The starting design was a helical minibinder of 91 residues, set against a putative pre-16S rRNA nuclease from a Candidatus Uhrbacteria bacterium.

Target: MTLLGLDYGTKKIGLALAEGKLAVPLRVVRYETRRELREIIRTACDEHDARTIVVGIPRPLRGGASAQTKAAEEFVAWLRREISLPVVTEDERLTTAFAKRLMRDWKGKADDDAVAAALILQTYIERHAGRESRG

Starting binder: HHSEEEEELEREMSATISRLFKIKQWIFSQAVKESDKEKAKDEIEAAREAAQEFKEAREAGKSAEELEKLFDNFMKALNNFMDAIKKAAAQ

Here is the predicted structure of the unmutated complex.
């Protein structure tokens, strides 16, 4: 079963794939409109036979929601209306938000944005491995 | 000495190092011919050493600030590794 991981941004989206226990970066695509974003995601799902979409939700370590949290939640709500595949979320309290803060200081490269999507997906896989292996 | 919040942060840094190293090693295996892999040997060893320094410092109970600095050092080493991959793959 193939998972598609998404690192949502307002001007670009990072993509990653997993068919097993290892998430791998796919690409980063820039977009200007929601229509373009939908087509990017549908194309990736079709090309790789993705069965589930995983979206990272950045959350502060403490407190409720940031502006980035709300933007990602709105994206998920929109995506669920636009795509028939299951869309699940992965909280990114420390993993992706922390890594992006540090990567931003290093002037992240295009491959690094796809790596962020792979990190989101890898986190999801590792958190669900125990549930699937049920004793 | 270490709050629950600090311990959660330290755990997430450790997991992130492990996940990023695995992902970057996969990129290396796909991007660089076997005959060219020696060209990035020093950089992958430096990234592995930085990850080990973080692990040892965490086990020694070093402060969250010290662990963040070591995490940053790992990210620097990992970026150098990525640059070496790209250079080797371009040849």
């Amino acid at each position: 079963m193939t998972l598609l991981g998404l690192d949502y941004g307002t001007k670009k989206i990072g993509l990653a794939l997993a068919e097993g226990k290892l998430a791998v970066p796919l690409r980063v695509v820039r977009y200007e409109t929601r229509r373009e974003l939908r087509e990017i995601i549908r194309t990736a799902c079709d090309e790789h036979d993705a069965r589930t979409i995983v979206v990272g939700i950045p959350r502060p370590l403490r407190g409720g929601a940031s502006a980035q949290t709300k933007a990602a939640e709105e994206f998920v709500a929109w995506l669920r209306r636009e795509i028939s595949l299951p869309v699940v979320t992965e909280d990114e309290r420390l993993t992706t938000a922390f890594a992006k803060r540090l990567m931003r200081d290093w002037k992240g490269k295009a491959d690094d944005d796809a790596v962020a999507a792979a990190l989101i997906l890898q986190t999801y896989i590792e958190r669900h491995a125990g549930r699937e292996s049920r004793g | 000495h270490h709050s629950e919040e600090e311990e959660e942060l330290e755990r997430e840094m450790s997991a992130t190092i492990s996940r990023l190293f695995k992902i970057k090693q996969w990129i290396f295996s796909q991007a660089v011919k076997e005959s060219d892999k020696e060209k990035a040997k020093d950089e992958i060893e430096a990234a592995r050493e930085a990850a080990q320094e973080f692990k040892e410092a965490r086990e020694a109970g070093k402060s969250a600030e010290e662990l963040e600095k070591l995490f940053d050092n790992f990210m620097k080493a990992l970026n150098n590794f990525m640059d070496a991959i790209k250079k080797a793959a371009a040849q």

The binder's first helix supplied most of the interface. Its L20, I23, W26 and I27 covered a nonpolar patch including target V24, P25 and L119, while its R19 and K22 formed salt bridges with target E126. From the third helix, F71, M75 and K76 reached target F98, L102, M103 and W106.

Every structure here was computed, and every change in binding reflects a model's assessment of the interface, with nothing measured. Each step edited the template, meaning the best design up to then.

R19H+L20S came out far behind in the prediction. Binder R19 had lain along target L119, Q122 and T123, hydrogen-bonding to T123 and pairing with E126, while binder L20 met L119. The variant could not be placed reliably, perhaps because histidine lacks arginine's reach and serine offers little nonpolar surface.

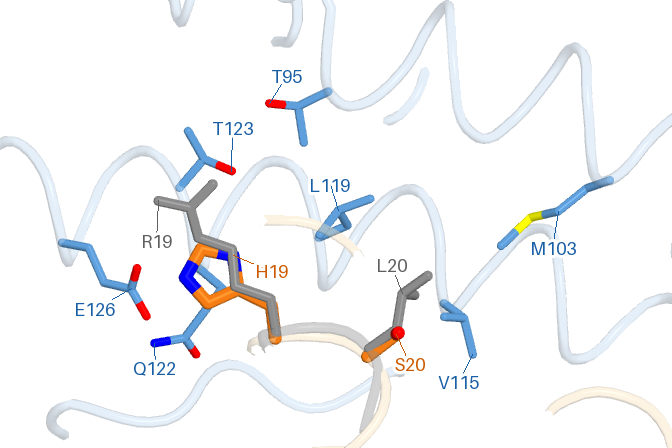
R19H+L20S laid onto the earlier pose near target L119, T123 and E126, with old side chains gray, new ones orange and target residues blue. In every panel, a dashed line is a polar contact in that particular model; a bond that most other predictions lack is treated as absent in the text.

E49K+E59K was expected to be a stronger binder and became the template. Neither position, both on the second helix, held a target contact before or after. Binder K24 gained a salt bridge with target D113, but any link to these charge reversals would have been indirect.

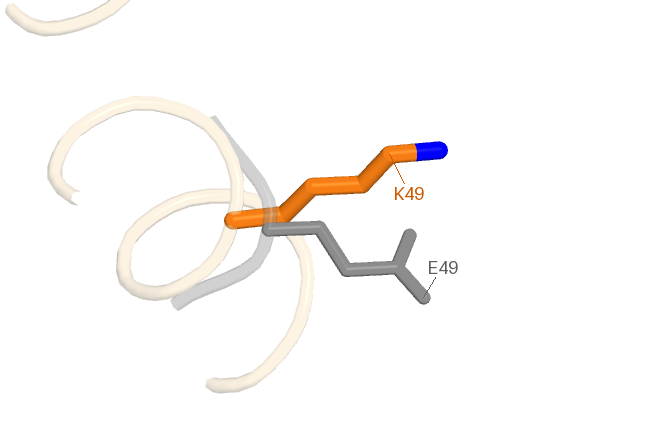
E49K, with no target residue close enough to draw.

With R19Q+K86E, the prediction fell far behind. Binder K86 had only grazed target K109, whereas glutamine at 19 removed the charge that paired with target E126. Again no dependable pose emerged, which cast suspicion on losing the arginine, although neither replacement had been tried alone.

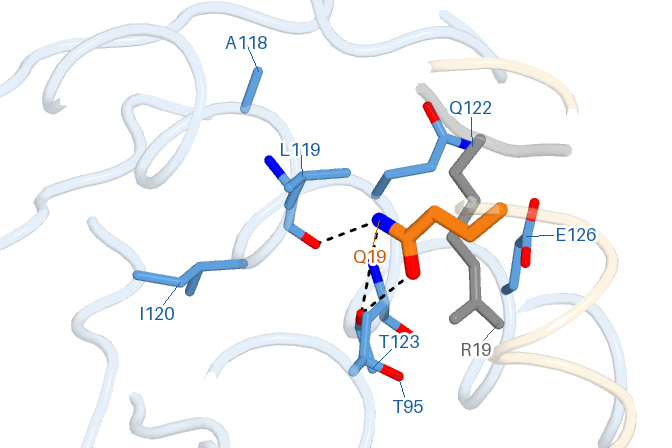
R19Q beside target L119, Q122, T123 and E126.

L20M+D72T was expected to be a much weaker binder. The methionine kept target L119 and added V115, and the threonine newly reached target L102. However, binder I23 and K24 lost V115, and K24 lost its bridge to D113. The flexible methionine may have crowded its neighbors out.

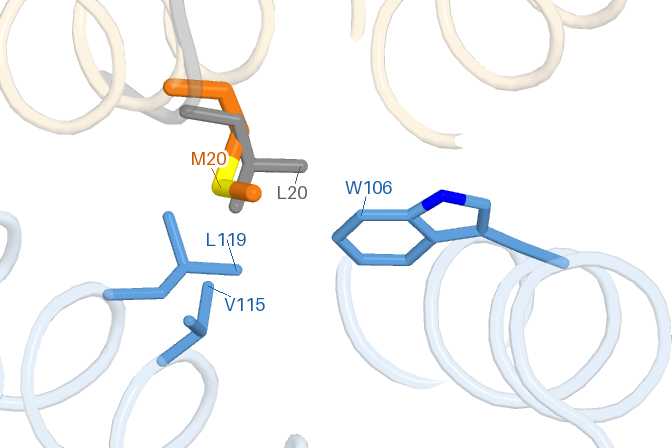
L20M with target W106, V115 and L119.

K39R+M82F also landed far behind in the prediction. Binder position 39 stayed clear of the target, while the phenylalanine dropped the contact M82 had made with target D113. Binder I23 and K24 lost the same contacts as in the previous step, and R19 sat near the like-charged target R127. A rigid ring may have fitted poorly here.

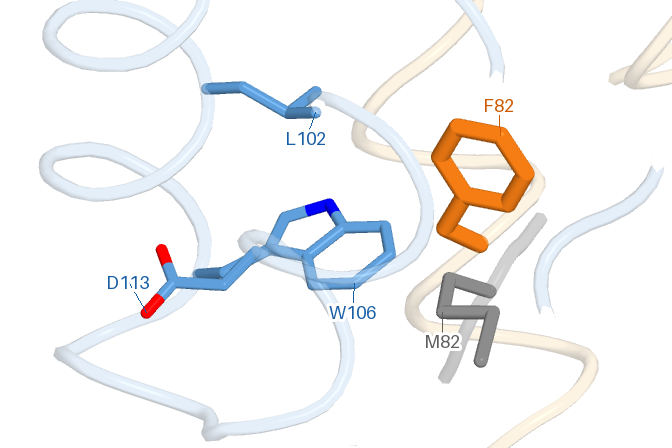
M82F near target L102, W106 and D113.

A much weaker binder was expected from K22Y+K24L. The binder's lysines had bridged to target E126 and D113 respectively, and K24 had also touched V115. Neither replacement could form a salt bridge, and the model found no trustworthy placement, leaving each edit's share unclear.

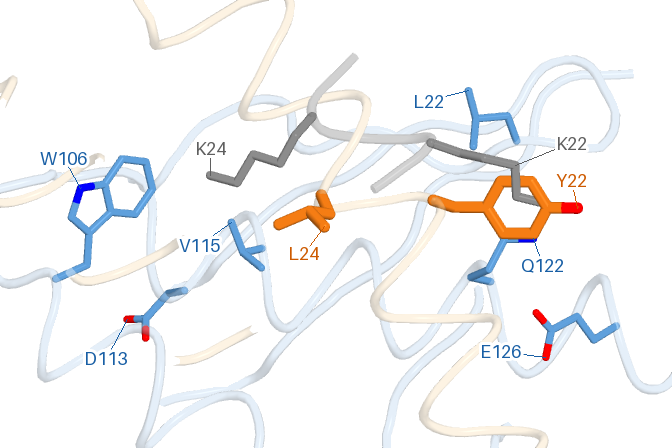
K22Y+K24L with target D113, V115 and E126.

K24Y+D72V came out ahead in the prediction and was carried forward. The tyrosine gave up the bridge to target D113 but kept V115, and the valine gained target L102, which the aspartate had not engaged. Binder K86 picked up a bridge to target D111, while I23 lost V115. Both new side chains plausibly suited their nonpolar partners better than charged ones had.

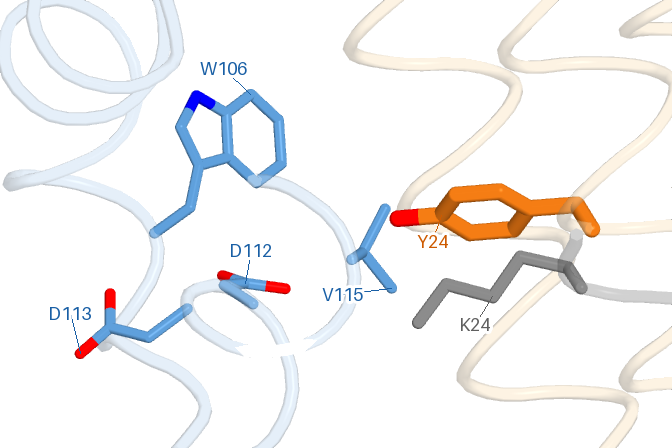
K24Y beside target W106, D113 and V115.

S14A+Q25I+A40V gave what was expected to be a stronger binder, and the new template. None of these positions held the target in either version. Elsewhere, binder N79 settled against target W106, and binder D83 lost its bridge to target K109. Alanine favors helices, so a steadier scaffold was conceivable, but the contacts did not explain the gain.

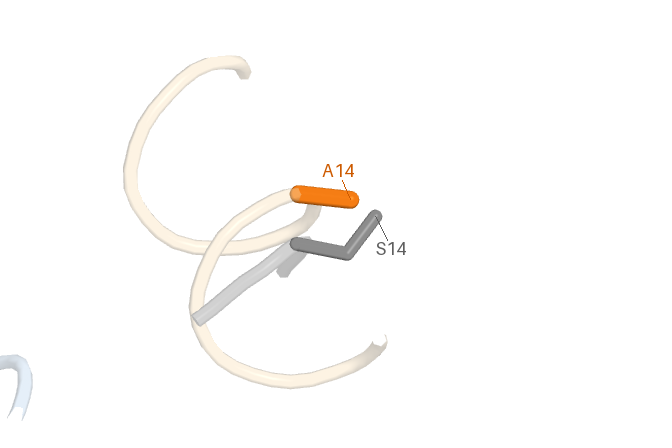
S14A, with no target residue within drawing range.

The prediction put E8Q+W26Y behind. The glutamine lost the bridge that binder E8 had made with target R93. The tyrosine kept target L22 and V24 but let go of P25, probably because its ring is smaller than tryptophan's. A new bridge from binder D83 to target K107 evidently did not compensate.

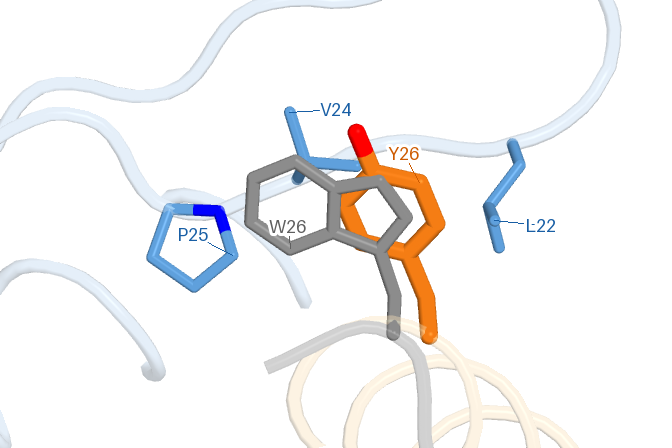
W26Y against target L22, V24 and P25.

E68K+V72A was expected to be a weaker binder. Both original side chains had rested against target F98 in this template. The lysine made no lasting contact, the alanine merely brushed target L102, and binder M75 lost target W106. The third helix seemed to have loosened its hold.

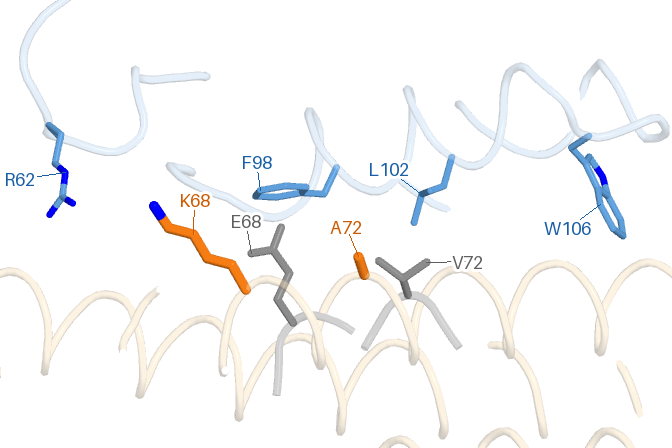
E68K+V72A near target F98, L102 and W106.

K22P+I27L finished behind in the prediction. Leucine at 27 preserved the contact with target P25, but the proline lost the bridge to target E126. Proline also lacks the backbone hydrogen a helix needs, making it the likelier cause.

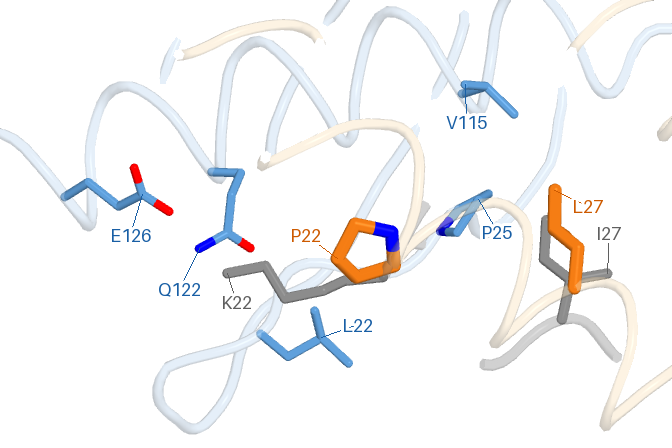
K22P+I27L with target P25, V115 and E126.

For L20F+Y24R, the expectation was a much weaker binder. The phenylalanine kept target L119 and reached D111, and the arginine traded target V115 for a salt bridge with D111. Meanwhile binder I23 lost target P25, and M75 lost W106. The new charge pair apparently could not repay the disturbed nonpolar packing.

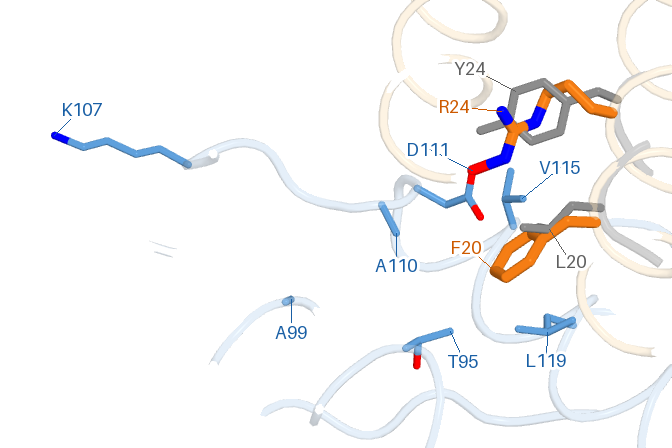
L20F+Y24R near target D111, V115 and L119.

D36E+A88E moved ahead in the prediction and took over as the template. Neither the loop position 36 nor the third-helix position 88 engaged the target, before or after. Binder T16 and I17 gained target F98, while F71 lost it, K76 lost target W106, and K86 lost target D111. Binder R19 also approached target R127. These mixed changes offered no clear explanation.

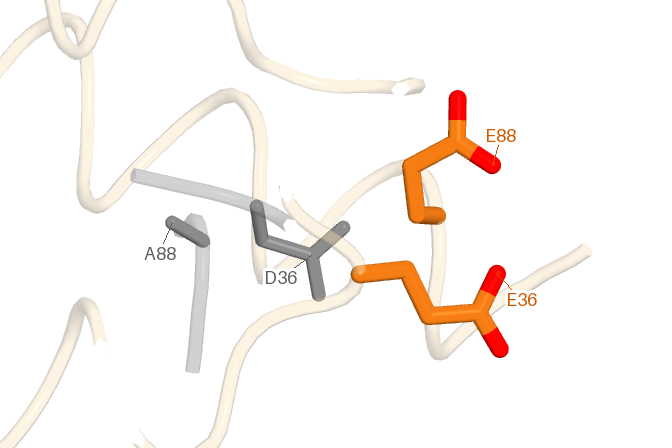
D36E+A88E, with no target residue near enough to show.

E8D+M13A+E68R yielded a design expected to be a weaker binder. Position 8 was now out of contact with either side chain. The short alanine kept target F98 but lost L94. The arginine kept target L102 but forfeited the bridge binder E68 had formed with target R101, and binder N79 lost a backbone hydrogen bond to target K107. Lost bulk and reversed charge could both have mattered.

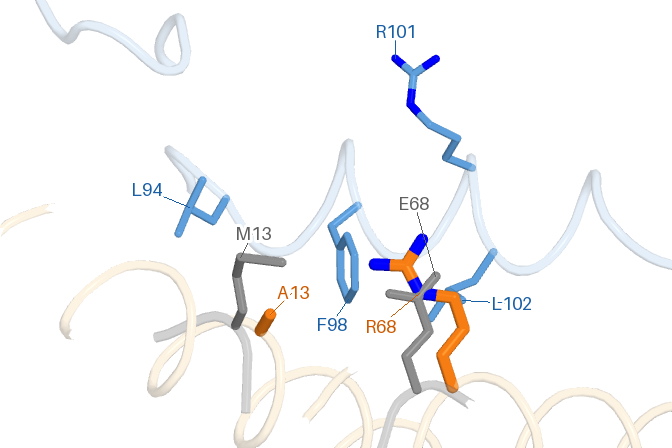
M13A+E68R with target L94, F98, R101 and L102.

F71Y+L78W trailed far behind in the prediction, and the pose shifted. Position 71 moved from target L102 to F98, and position 78 left target W106 to skim D111. Although the third helix found other contacts, binder T16 and I17 lost F98, and L20 lost L102. The larger side chains may have pushed the binder out of its seat.

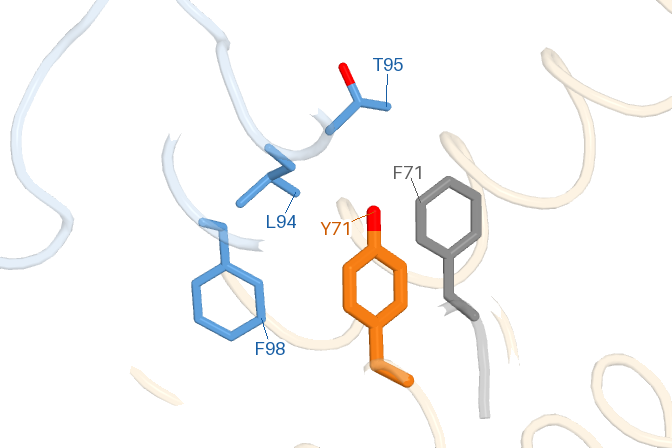
F71Y near target L94, T95 and F98, with the old binder laid onto the new pose.

Y24A+D83G was expected to make a weaker binder. Binder Y24 had by now been nestled against target M103, W106 and V115, and alanine reached none of them. Binder L20 lost M103 too. Position 83 had no contact either way, so the missing ring was the more direct explanation, though glycine may also have destabilized the third helix.

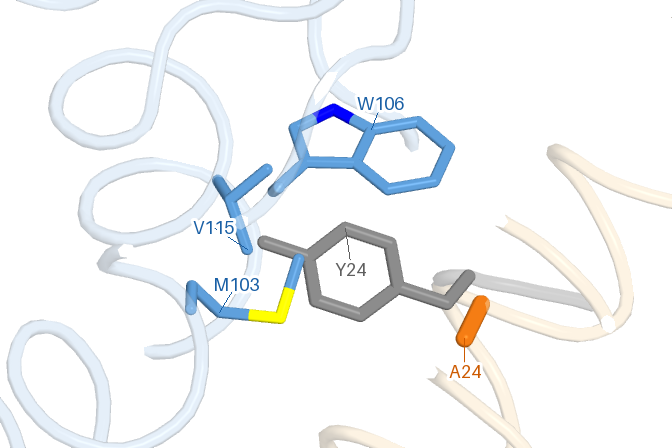
Y24A with target M103, W106 and V115.

I17F+L20H+N79Q came out a long way behind in the prediction. The phenylalanine only grazed target L94 and F98, where isoleucine had sat firmly against F98. The histidine kept target L119 and hydrogen-bonded to T123, but lost L102 and M103. The glutamine lost N79's contacts with target W106 and K107, including hydrogen bonds to the D105 and K107 backbone, which presumably depended on asparagine's shorter length.

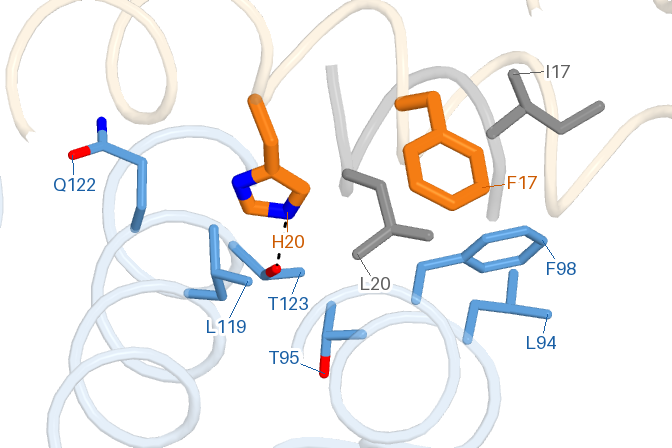
I17F+L20H near target F98, L119 and T123, with the old binder laid onto the new pose.

K22L+W26M+V72R was expected to be a far weaker binder. The new leucine exchanged the bridge to target E126 for contact with the target's own L22. The methionine kept target L22 but lost V24 and P25. Where valine had brushed target D105, the arginine met L102 and came near the positive R101, a likely repulsion. The pose shifted, taking binder T16 and I17 off target F98, and L20 off L102.

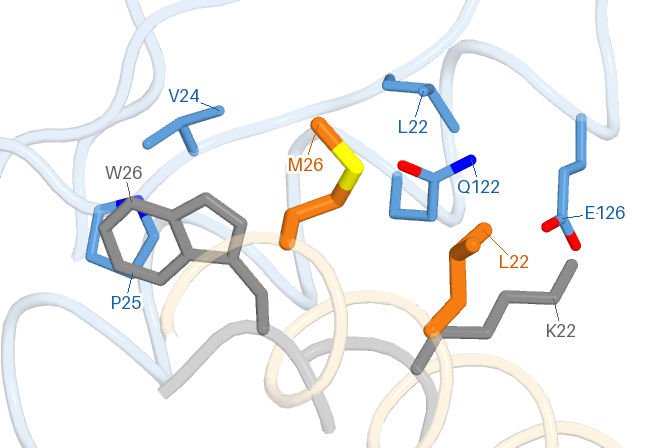
K22L+W26M with target L22, V24, P25 and E126.

The best design overall was therefore the template left by D36E+A88E, which also carried E49K+E59K, K24Y+D72V and S14A+Q25I+A40V. It came out far ahead of the start in the prediction, with a confidently modelled interface.

Final binder: HHSEEEEELEREMAATISRLFKIYIWIFSQAVKESEKEKVKDEIEAARKAAQEFKEARKAGKSAEELEKLFVNFMKALNNFMDAIKKEAAQ

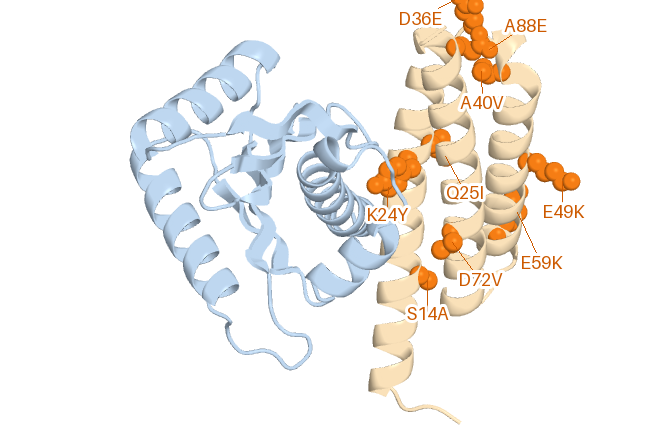
The final complex, with the target pale blue, the binder pale orange and side chains that differ from the start as orange spheres.

What this target wanted, as far as the predictions went, was closely fitted nonpolar contact with charge pairs alongside. Since edits always came in groups, each preference remained an inference.

On the binder's first helix, the predictions favored leucine at 20 against target L102, M103 and L119, with smaller, bulkier, polar and more flexible replacements all appearing in designs that fell far behind. They favored tyrosine at 24 against target M103, W106 and V115, and tryptophan at 26 over target L22, V24 and P25. Binder M13 and I17 covered target F98, and I23 and I27 covered P25. Long positive side chains, R19 and K22, suited target E126.

On the third helix, the predictions favored nonpolar M75, L78 and M82 around target W106, with F71 against L102 and valine at 72. Glutamate at 68 complemented target R101, and asparagine at 79 bonded to the target loop's backbone.

They disfavored new positive charge near target R101, proline or glycine within the binder's helices, trimming binder M13, Y24 or W26, and introducing larger rings at 17, 20, 78 or 82. Several favorable edits lay away from the interface, where the contacts supplied no rule to follow.